Scientist: The target is a SHOCT domain-containing protein from Rhodococcus, possibly just one domain of it: MSTVRATPDNEIAARLAAEFEGHIPKYRIEAVIAGCFADLRGIPAPDLPELGERLARQRLLDLIVRGQDMAIRAREAQLAAQHATDQYIRQVTGGSADDQIADAKALHESGAITAAEFEQLEARALEQKTLRRGEIPSR

The starting design is an 85-residue minibinder: MSEEEAIEKLRKDFSEQLKRLDKAVDYYQKTSSESRKKLVKILIEQKIKFLRIKVDQAGEDFSEEVKEELEKLYDEKTEKLLKKI

Folding the sequences together gives this model.
């Protein structure tokens, strides 16, 4: 275990930034480290670097786990949204992909949805049309 | 980008999404098209669910204080809007 005496916070920050690169933004890593040392202000100075780095690593690992849980929740919400849209397509009598696109276009023109949201609805409608035709062999 | 800049961007984006939600509910109430009414209702309900996730993510990404700030706006807005659809 190397000492952190020359630049204690810089060396700890560099190690943790390298360890969590690609998983947690640098400003977040720095904030976690600062918070850890603030929480340890009652600890004797010789013990602070080791305990601070251990606590910061634990909190950064916890953030990754919670981020994975949130990603799963977001994916589940996206799948539920696709299901609801598919049910809408099936339930609208005479509702073709063209009719869904026309409805989505009207919503976009009114400002109820963004251009990006319209493009997603358009793509979904075309995908559903293709899937239904996909039961016919591609020629 | 600093933490403060990231929080301010989040506030701006969240407020903009709430404004879009208002427009969608207004469209729902005014349209005479049953198919468009059904579509926009689905989209409103989906947006509300995604906004709840964004509130929870703010707590994980920043702090409980940021989460509570967005949660107050979310609760006040969605309670009123769900009664209209």
């Amino acid at each position: 275990m190397s000492t952190v005496r020359a630049t204690p916070d810089n060396e700890i920050a560099a190690r943790l930034a390298a360890e969590f690169e690609g998983h947690i933004p640098k400003y977040r890593i720095e904030a976690v480290i600062a918070g850890c040392f603030a929480d340890l202000r009652g600890i004797p100075a010789p013990d602070l670097p080791e305990l601070g780095e251990r606590l910061a690593r634990q909190r950064l690992l916890d953030l990754i786990v919670r981020g994975q849980d949130m990603a799963i929740r977001a994916r589940e919400a996206q799948l539920a949204a696709q299901h609801a849209t598919d049910q809408y397509i099936r339930q609208v009598t005479g509702g073709s992909a063209d009719d869904q696109i026309a409805d989505a276009k009207a919503l976009h023109e009114s400002g109820a949805i963004t251009a990006a949201e319209f493009e997603q609805l358009e793509a979904r409608a075309l995908e559903q049309k293709t899937l239904r035709r996909g039961e016919i062999p591609s020629r | 980008m600093s933490e403060e800049e990231a929080i301010e961007k989040l506030r701006k984006d969240f407020s903009e999404q709430l404004k879009r939600l208002d427009k969608a509910v207004d469209y729902y109430q005014k349209t005479s098209s049953e198919s468009r009414k059904k579509l926009v209702k689905i989209l409103i309900e989906q947006k509300i669910k995604f906004l709840r996730i964004k509130v929870d993510q703010a707590g994980e990404d920043f702090s409980e204080e940021v989460k509570e700030e967005l949660e107050k706006l979310y609760d006040e807005k969605t309670e009123k809007l769900l009664k209209k659809i």

How does it sit?

Colleague: Every structure and binding outcome here is a computed prediction, not a measurement. The binder's second helix runs along the target from D103 and L107, past Y88 and an alanine-rich stretch, to M70, R66 and R28. Its first helix meets the target's loop around G111 and, separately, the target's Y27.

Scientist: The first variant has Y27I and L43V. The binder's own Y27 touches target L107, S110 and A112, and its L43 touches target L121. Does the pair help or harm?

Colleague: It harms predicted binding. Of those target residues, I27 keeps only L107, while V43 moves to target I113. The smaller side chains may cover this patch less well.

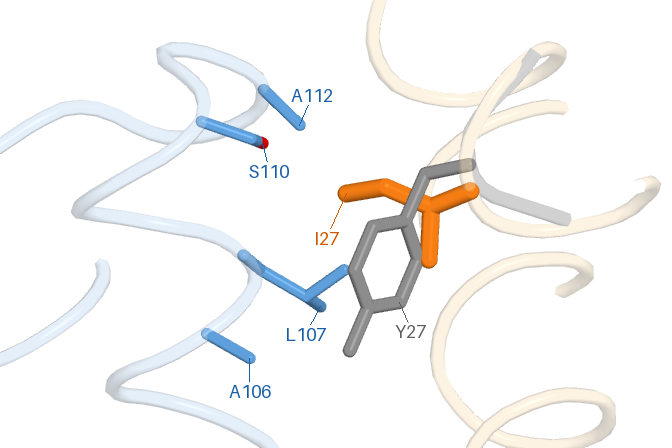
Y27I near target L107, S110 and A112, with the old side chain gray, the new one orange and target residues blue. Dashes in these pictures mark polar contacts in a single prediction; the description keeps to bonds found in a majority of the models.

Scientist: Take M1R, R36F, F50M and F62M. Binder R36 forms a salt bridge with target D103, F50 lies against target A77 and Q78, and F62 and, faintly, M1 meet target Y27. Should I expect binding to change?

Colleague: Yes, for the worse in the prediction. The pose shifts, and binder R1 and M62 have no steady partner. F36 reaches target Y88 and L107 but cannot pair with D103's charge, which may contribute.

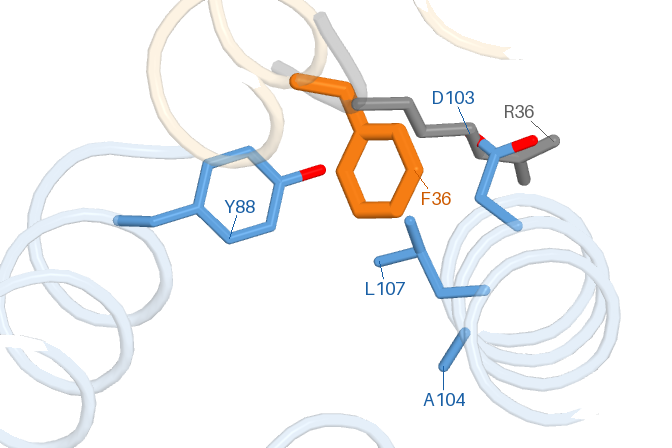
R36F by target Y88, D103 and L107, with the old binder laid onto the new pose.

Scientist: Now Q46Y and E60I. Binder Q46 hydrogen-bonds to the backbone of target A81, and E60 pairs with target R66. Improvement or regression?

Colleague: A predicted improvement, so this becomes the template, the design that later variants build on. Y46 covers target A80 and A81. I60 nestles against target R66, G67 and M70, keeping its backbone bond to R28. Burying nonpolar surface plausibly outweighs the lost polar bonds, though either substitution could be responsible.

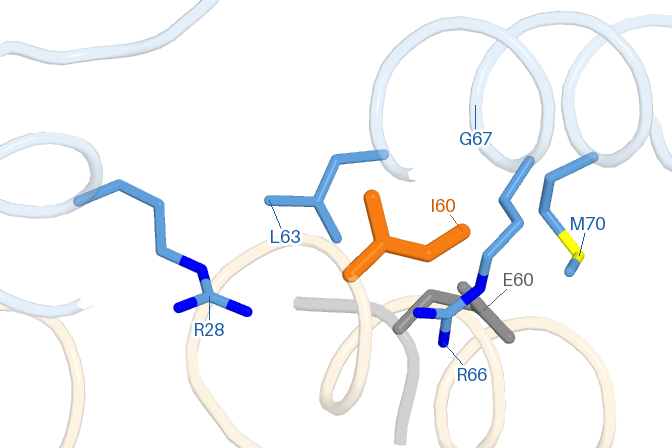
E60I among target R28, R66, G67 and M70.

Scientist: Consider K23W, D56N, G59N and F62I. Binder K23 touches target G111, D56 pairs with target R73, G59 and F62 bond through their backbones to target R28, and F62 meets target Y27. Does affinity improve?

Colleague: No, predicted affinity drops sharply. The backbone bonds survive, but neutral N56 loses the salt bridge, I62 leaves target Y27, and W23 only grazes target G111. Any of these could matter.

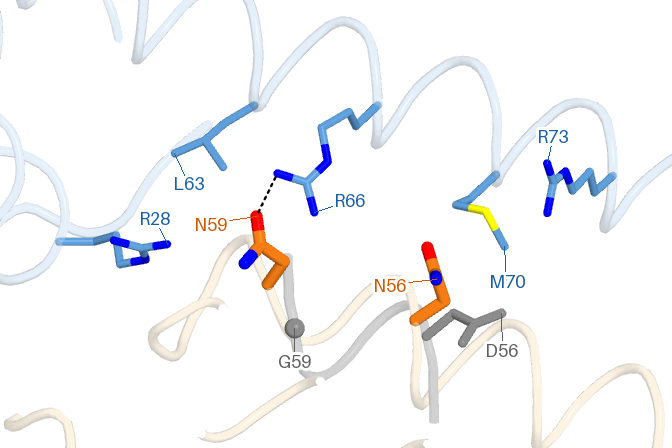
G59N and D56N near target R28, R66, M70 and R73.

Scientist: What's the verdict on A6I with D61E? Binder A6 brushes target Y27, and D61's backbone bonds to target R28.

Colleague: Unfavorable: weaker modelled binding. I6 gains nothing, and E61 loses that bond, perhaps because the longer side chain unsettles the local backbone.

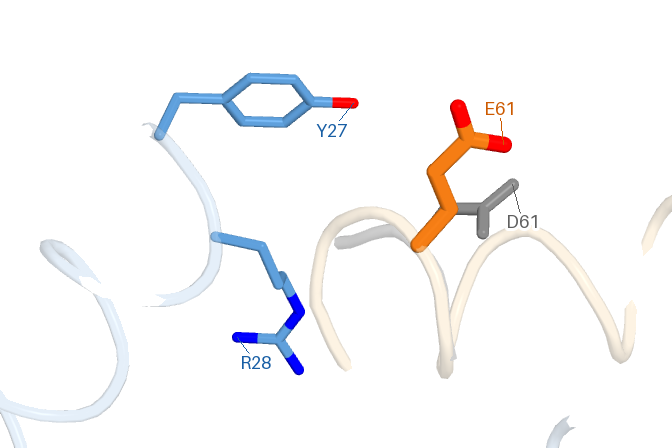
D61E beside target Y27 and R28.

Scientist: Do R36K, I42V, E45D and Y46N strengthen binding? Binder R36 meets target D103 and A106, I42 meets target A84, Y46 covers target A80 and A81, and E45 has no steady partner.

Colleague: No, predicted binding is much weaker. K36 keeps the salt bridge but loses target A106. V42 adds contacts, and N46 hydrogen-bonds to target A81 and T85. Those gains may not replace an aromatic ring over alanines.

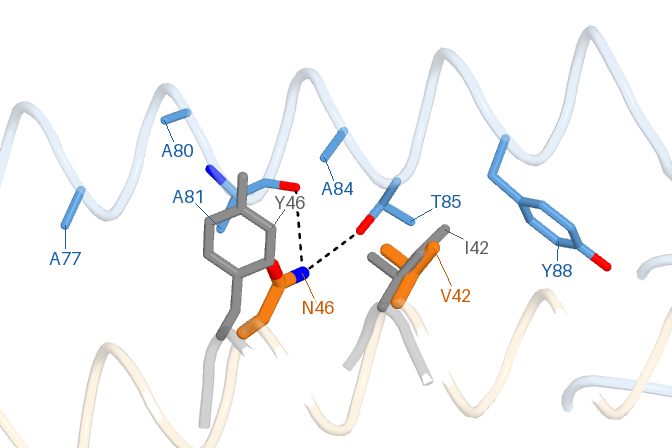
Y46N and I42V near target A80, A81, A84, T85 and Y88.

Scientist: Next are R36E, F50M, D61E and F62S, at binder positions touching target D103, A77, R28 and Y27 respectively. Help or harm?

Colleague: Considerable harm, by the prediction. The pose shifts, M50 moves to target A81, and the other new residues make no lasting contact. Target D103 probably repels E36, and both backbone bonds to R28 from the edited positions disappear.

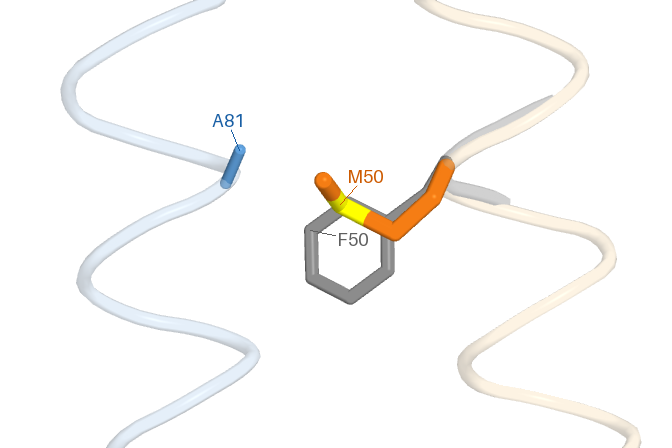
F50M by target A81, with the old binder laid onto the new pose.

Scientist: Would L39I, L43A, I60L and F62L leave binding intact? Binder L39 touches target Y88, D103 and L107, L43 skims target L121, I60 meets target R66, G67 and M70, and F62 meets target Y27.

Colleague: No, it is expected to fall a long way. I39 retains only target Y88, and L60 trades target G67 and M70 for L63. A43 finds target A112, and L62 keeps its contacts. Shape seems to matter as well as hydrophobicity.

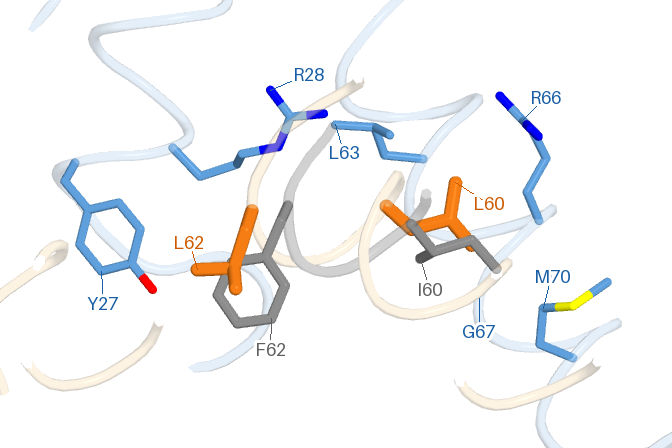
I60L and F62L near target Y27, R28, L63, R66 and M70.

Scientist: Y27I and L43V return, with K47R and G59E. Binder Y27 touches target L107 and S110, L43 skims target I113, K47 pairs with target E117, and G59's backbone bonds to target R28. Better or worse than the template?

Colleague: Better in the prediction, and all four carry forward. I27 keeps both contacts, and V43 settles against target I113. R47 holds target E117 and adds a hydrogen bond to the A112 backbone, while E59 pairs with target R66. Since Y27I and L43V lost ground earlier, the gain probably depends on their new companions or the changed template.

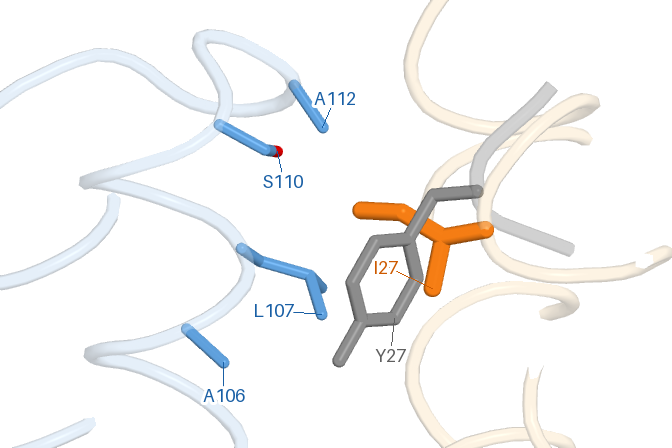
Y27I beside target A106, L107, S110 and A112.

Scientist: Do S33A and S35A raise affinity? Binder S33, in a loop, just reaches target D103, and S35 hydrogen-bonds to target Y88 and D103.

Colleague: No, predicted affinity falls steeply, and the binder cannot be placed reliably. Removing the hydroxyls may cost hydrogen bonds or disturb the turn into the second helix.

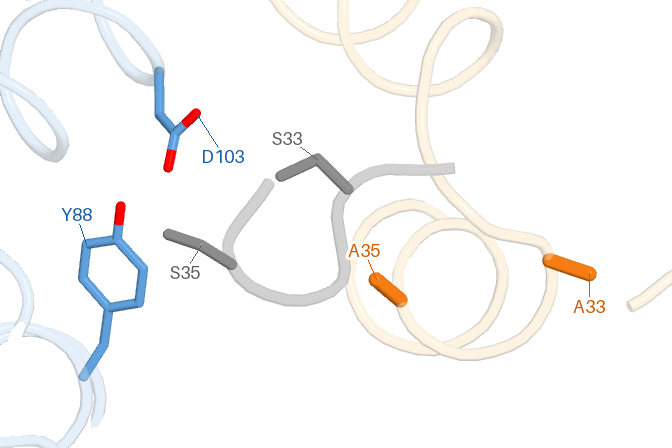
S35A and S33A near target Y88 and D103, with the variant laid onto the earlier pose.

Scientist: And the verdict on I42V with E59G? Binder I42 touches target A84, and E59 pairs with target R66.

Colleague: Indifferent: no real predicted change, so the template stays. V42 still meets target A84, and G59 keeps the backbone bond to target R28. The lost salt bridge looks dispensable.

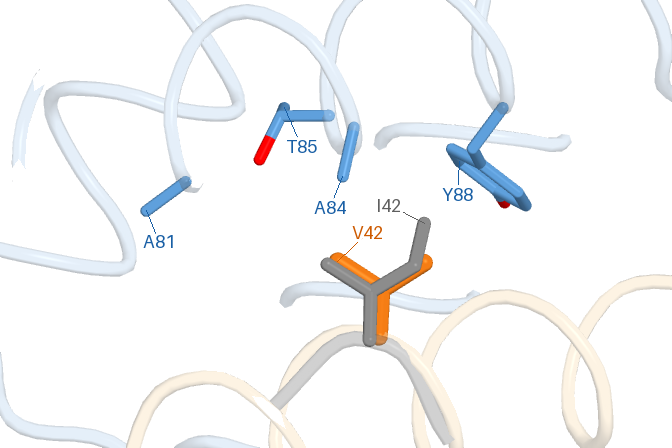
I42V near target A81, A84, T85 and Y88.

Scientist: Do K23T and Y46W give stronger binding? Binder K23 touches target G111 and A112, and Y46 covers target A77, Q78 and A81.

Colleague: No, modelled binding matches the template, which stays. T23 adds target S110. W46 spans target A81 and L121, while binder F50 takes over target A77 and Q78. Another large aromatic apparently serves here.

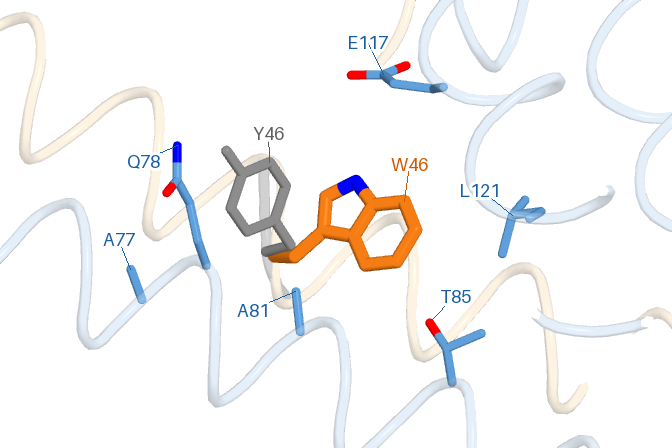
W46, from Y46W, among target A77, Q78, A81 and L121.

Scientist: Take M1Q, R20H, Y46M and R47Y. Binder M1 grazes target Y27, R20 bonds to the backbone of target G111 and I113, Y46 covers the patch at target A81, and R47 holds target A112 and E117. Help or harm?

Colleague: Substantial predicted harm. H20 reaches only target G111, M46 keeps only target A81, and Y47 loses both the hydrogen bond and the salt bridge. The long arginines probably suit the loop's exposed carbonyls.

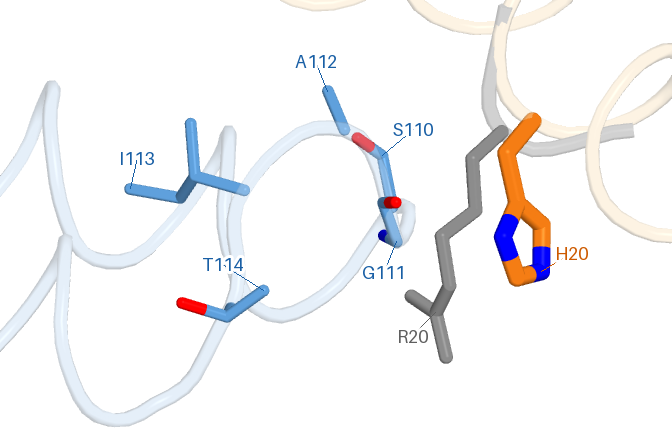
R20H beside target G111, A112, I113 and T114.

Scientist: Should E3N, K23E, S33A and L39M change binding? Binder E3 touches target Y27, K23 meets target G111 and A112, S33 brushes target D103, and L39 sits among target Y88, D103, A104 and L107.

Colleague: Yes, the prediction is far worse, with no trustworthy pose to explain it. Both variants containing S33A end this way, which casts suspicion on it without isolating it.

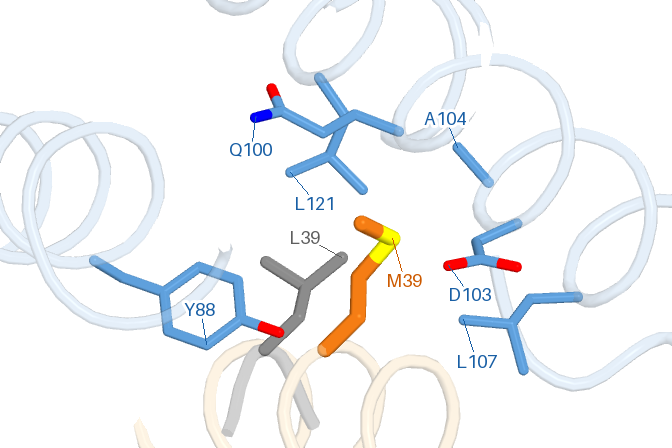
L39M near target Y88, D103, A104 and L107.

Scientist: Now R36N, K49A, E59D and F62Y. Binder R36 and E59 pair with target D103 and R66, K49 touches target A77, and F62 meets target Y27 and R28. Improvement or regression?

Colleague: A large predicted regression. The pose shifts, with N36 over at target V92 and T93. D59 keeps its salt bridge, but A49 loses contact and Y62 loses the bond to target R28. Giving up target D103 may let the helix slide.

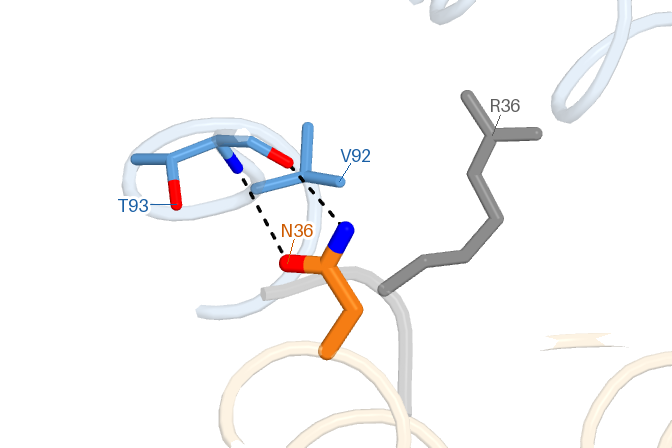
R36N by target V92 and T93, with the old binder laid onto the new pose.

Scientist: Do K38S and K49M improve affinity? Binder K38 touches target Y88 and hydrogen-bonds to Q91, and K49 meets target A77.

Colleague: No, predicted affinity is steady, and the template stays. S38 only skims target Y88, while M49 still touches target A77. Neither positive charge seems essential.

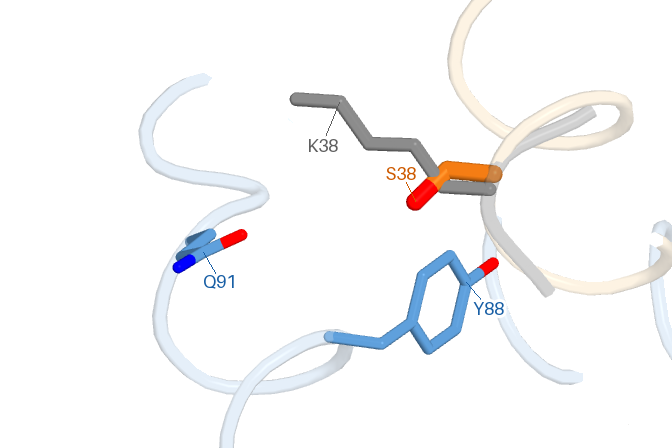
K38S near target Y88 and Q91.

Scientist: Which design comes out best overall?

Colleague: The one carrying Y27I, L43V, Q46Y, K47R, G59E and E60I, with a confidently modelled interface and far better predicted binding than the start: MSEEEAIEKLRKDFSEQLKRLDKAVDIYQKTSSESRKKLVKIVIEYRIKFLRIKVDQAEIDFSEEVKEELEKLYDEKTEKLLKKI

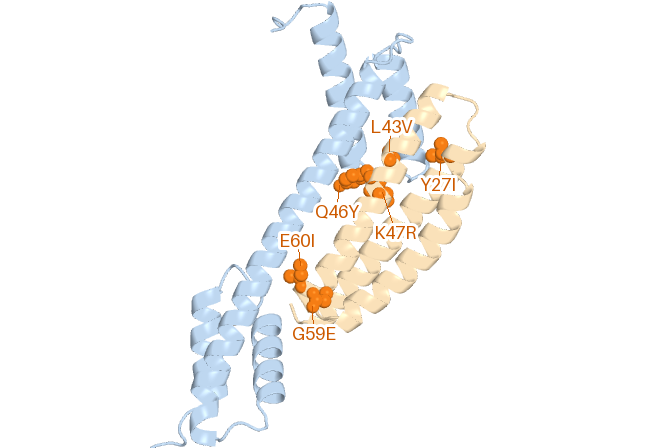
The final complex, with the target pale blue, the binder pale orange and side chains that differ from the start as orange spheres.

Scientist: So what does this target want?

Colleague: The predictions favor nonpolar coverage along the binder's second helix: leucine at 39 against target Y88 and L107, a large aromatic at 46 over target A81, and isoleucine at 60 by target M70. They also favor arginines at binder 20 and 47 for the target's loop and E117, arginine at 36 and serine at 35 for target D103, and aspartate at 56 for target R73. Binder D61 and F62 are worth keeping for their backbone bonds to target R28.

Binder positions 23, 38, 42, 49 and 59 tolerate some change. The predictions argue against replacing R36 or F62, shrinking residue 46, or removing the serines at 33 and 35, although those substitutions always came with others, so individual blame remains an inference.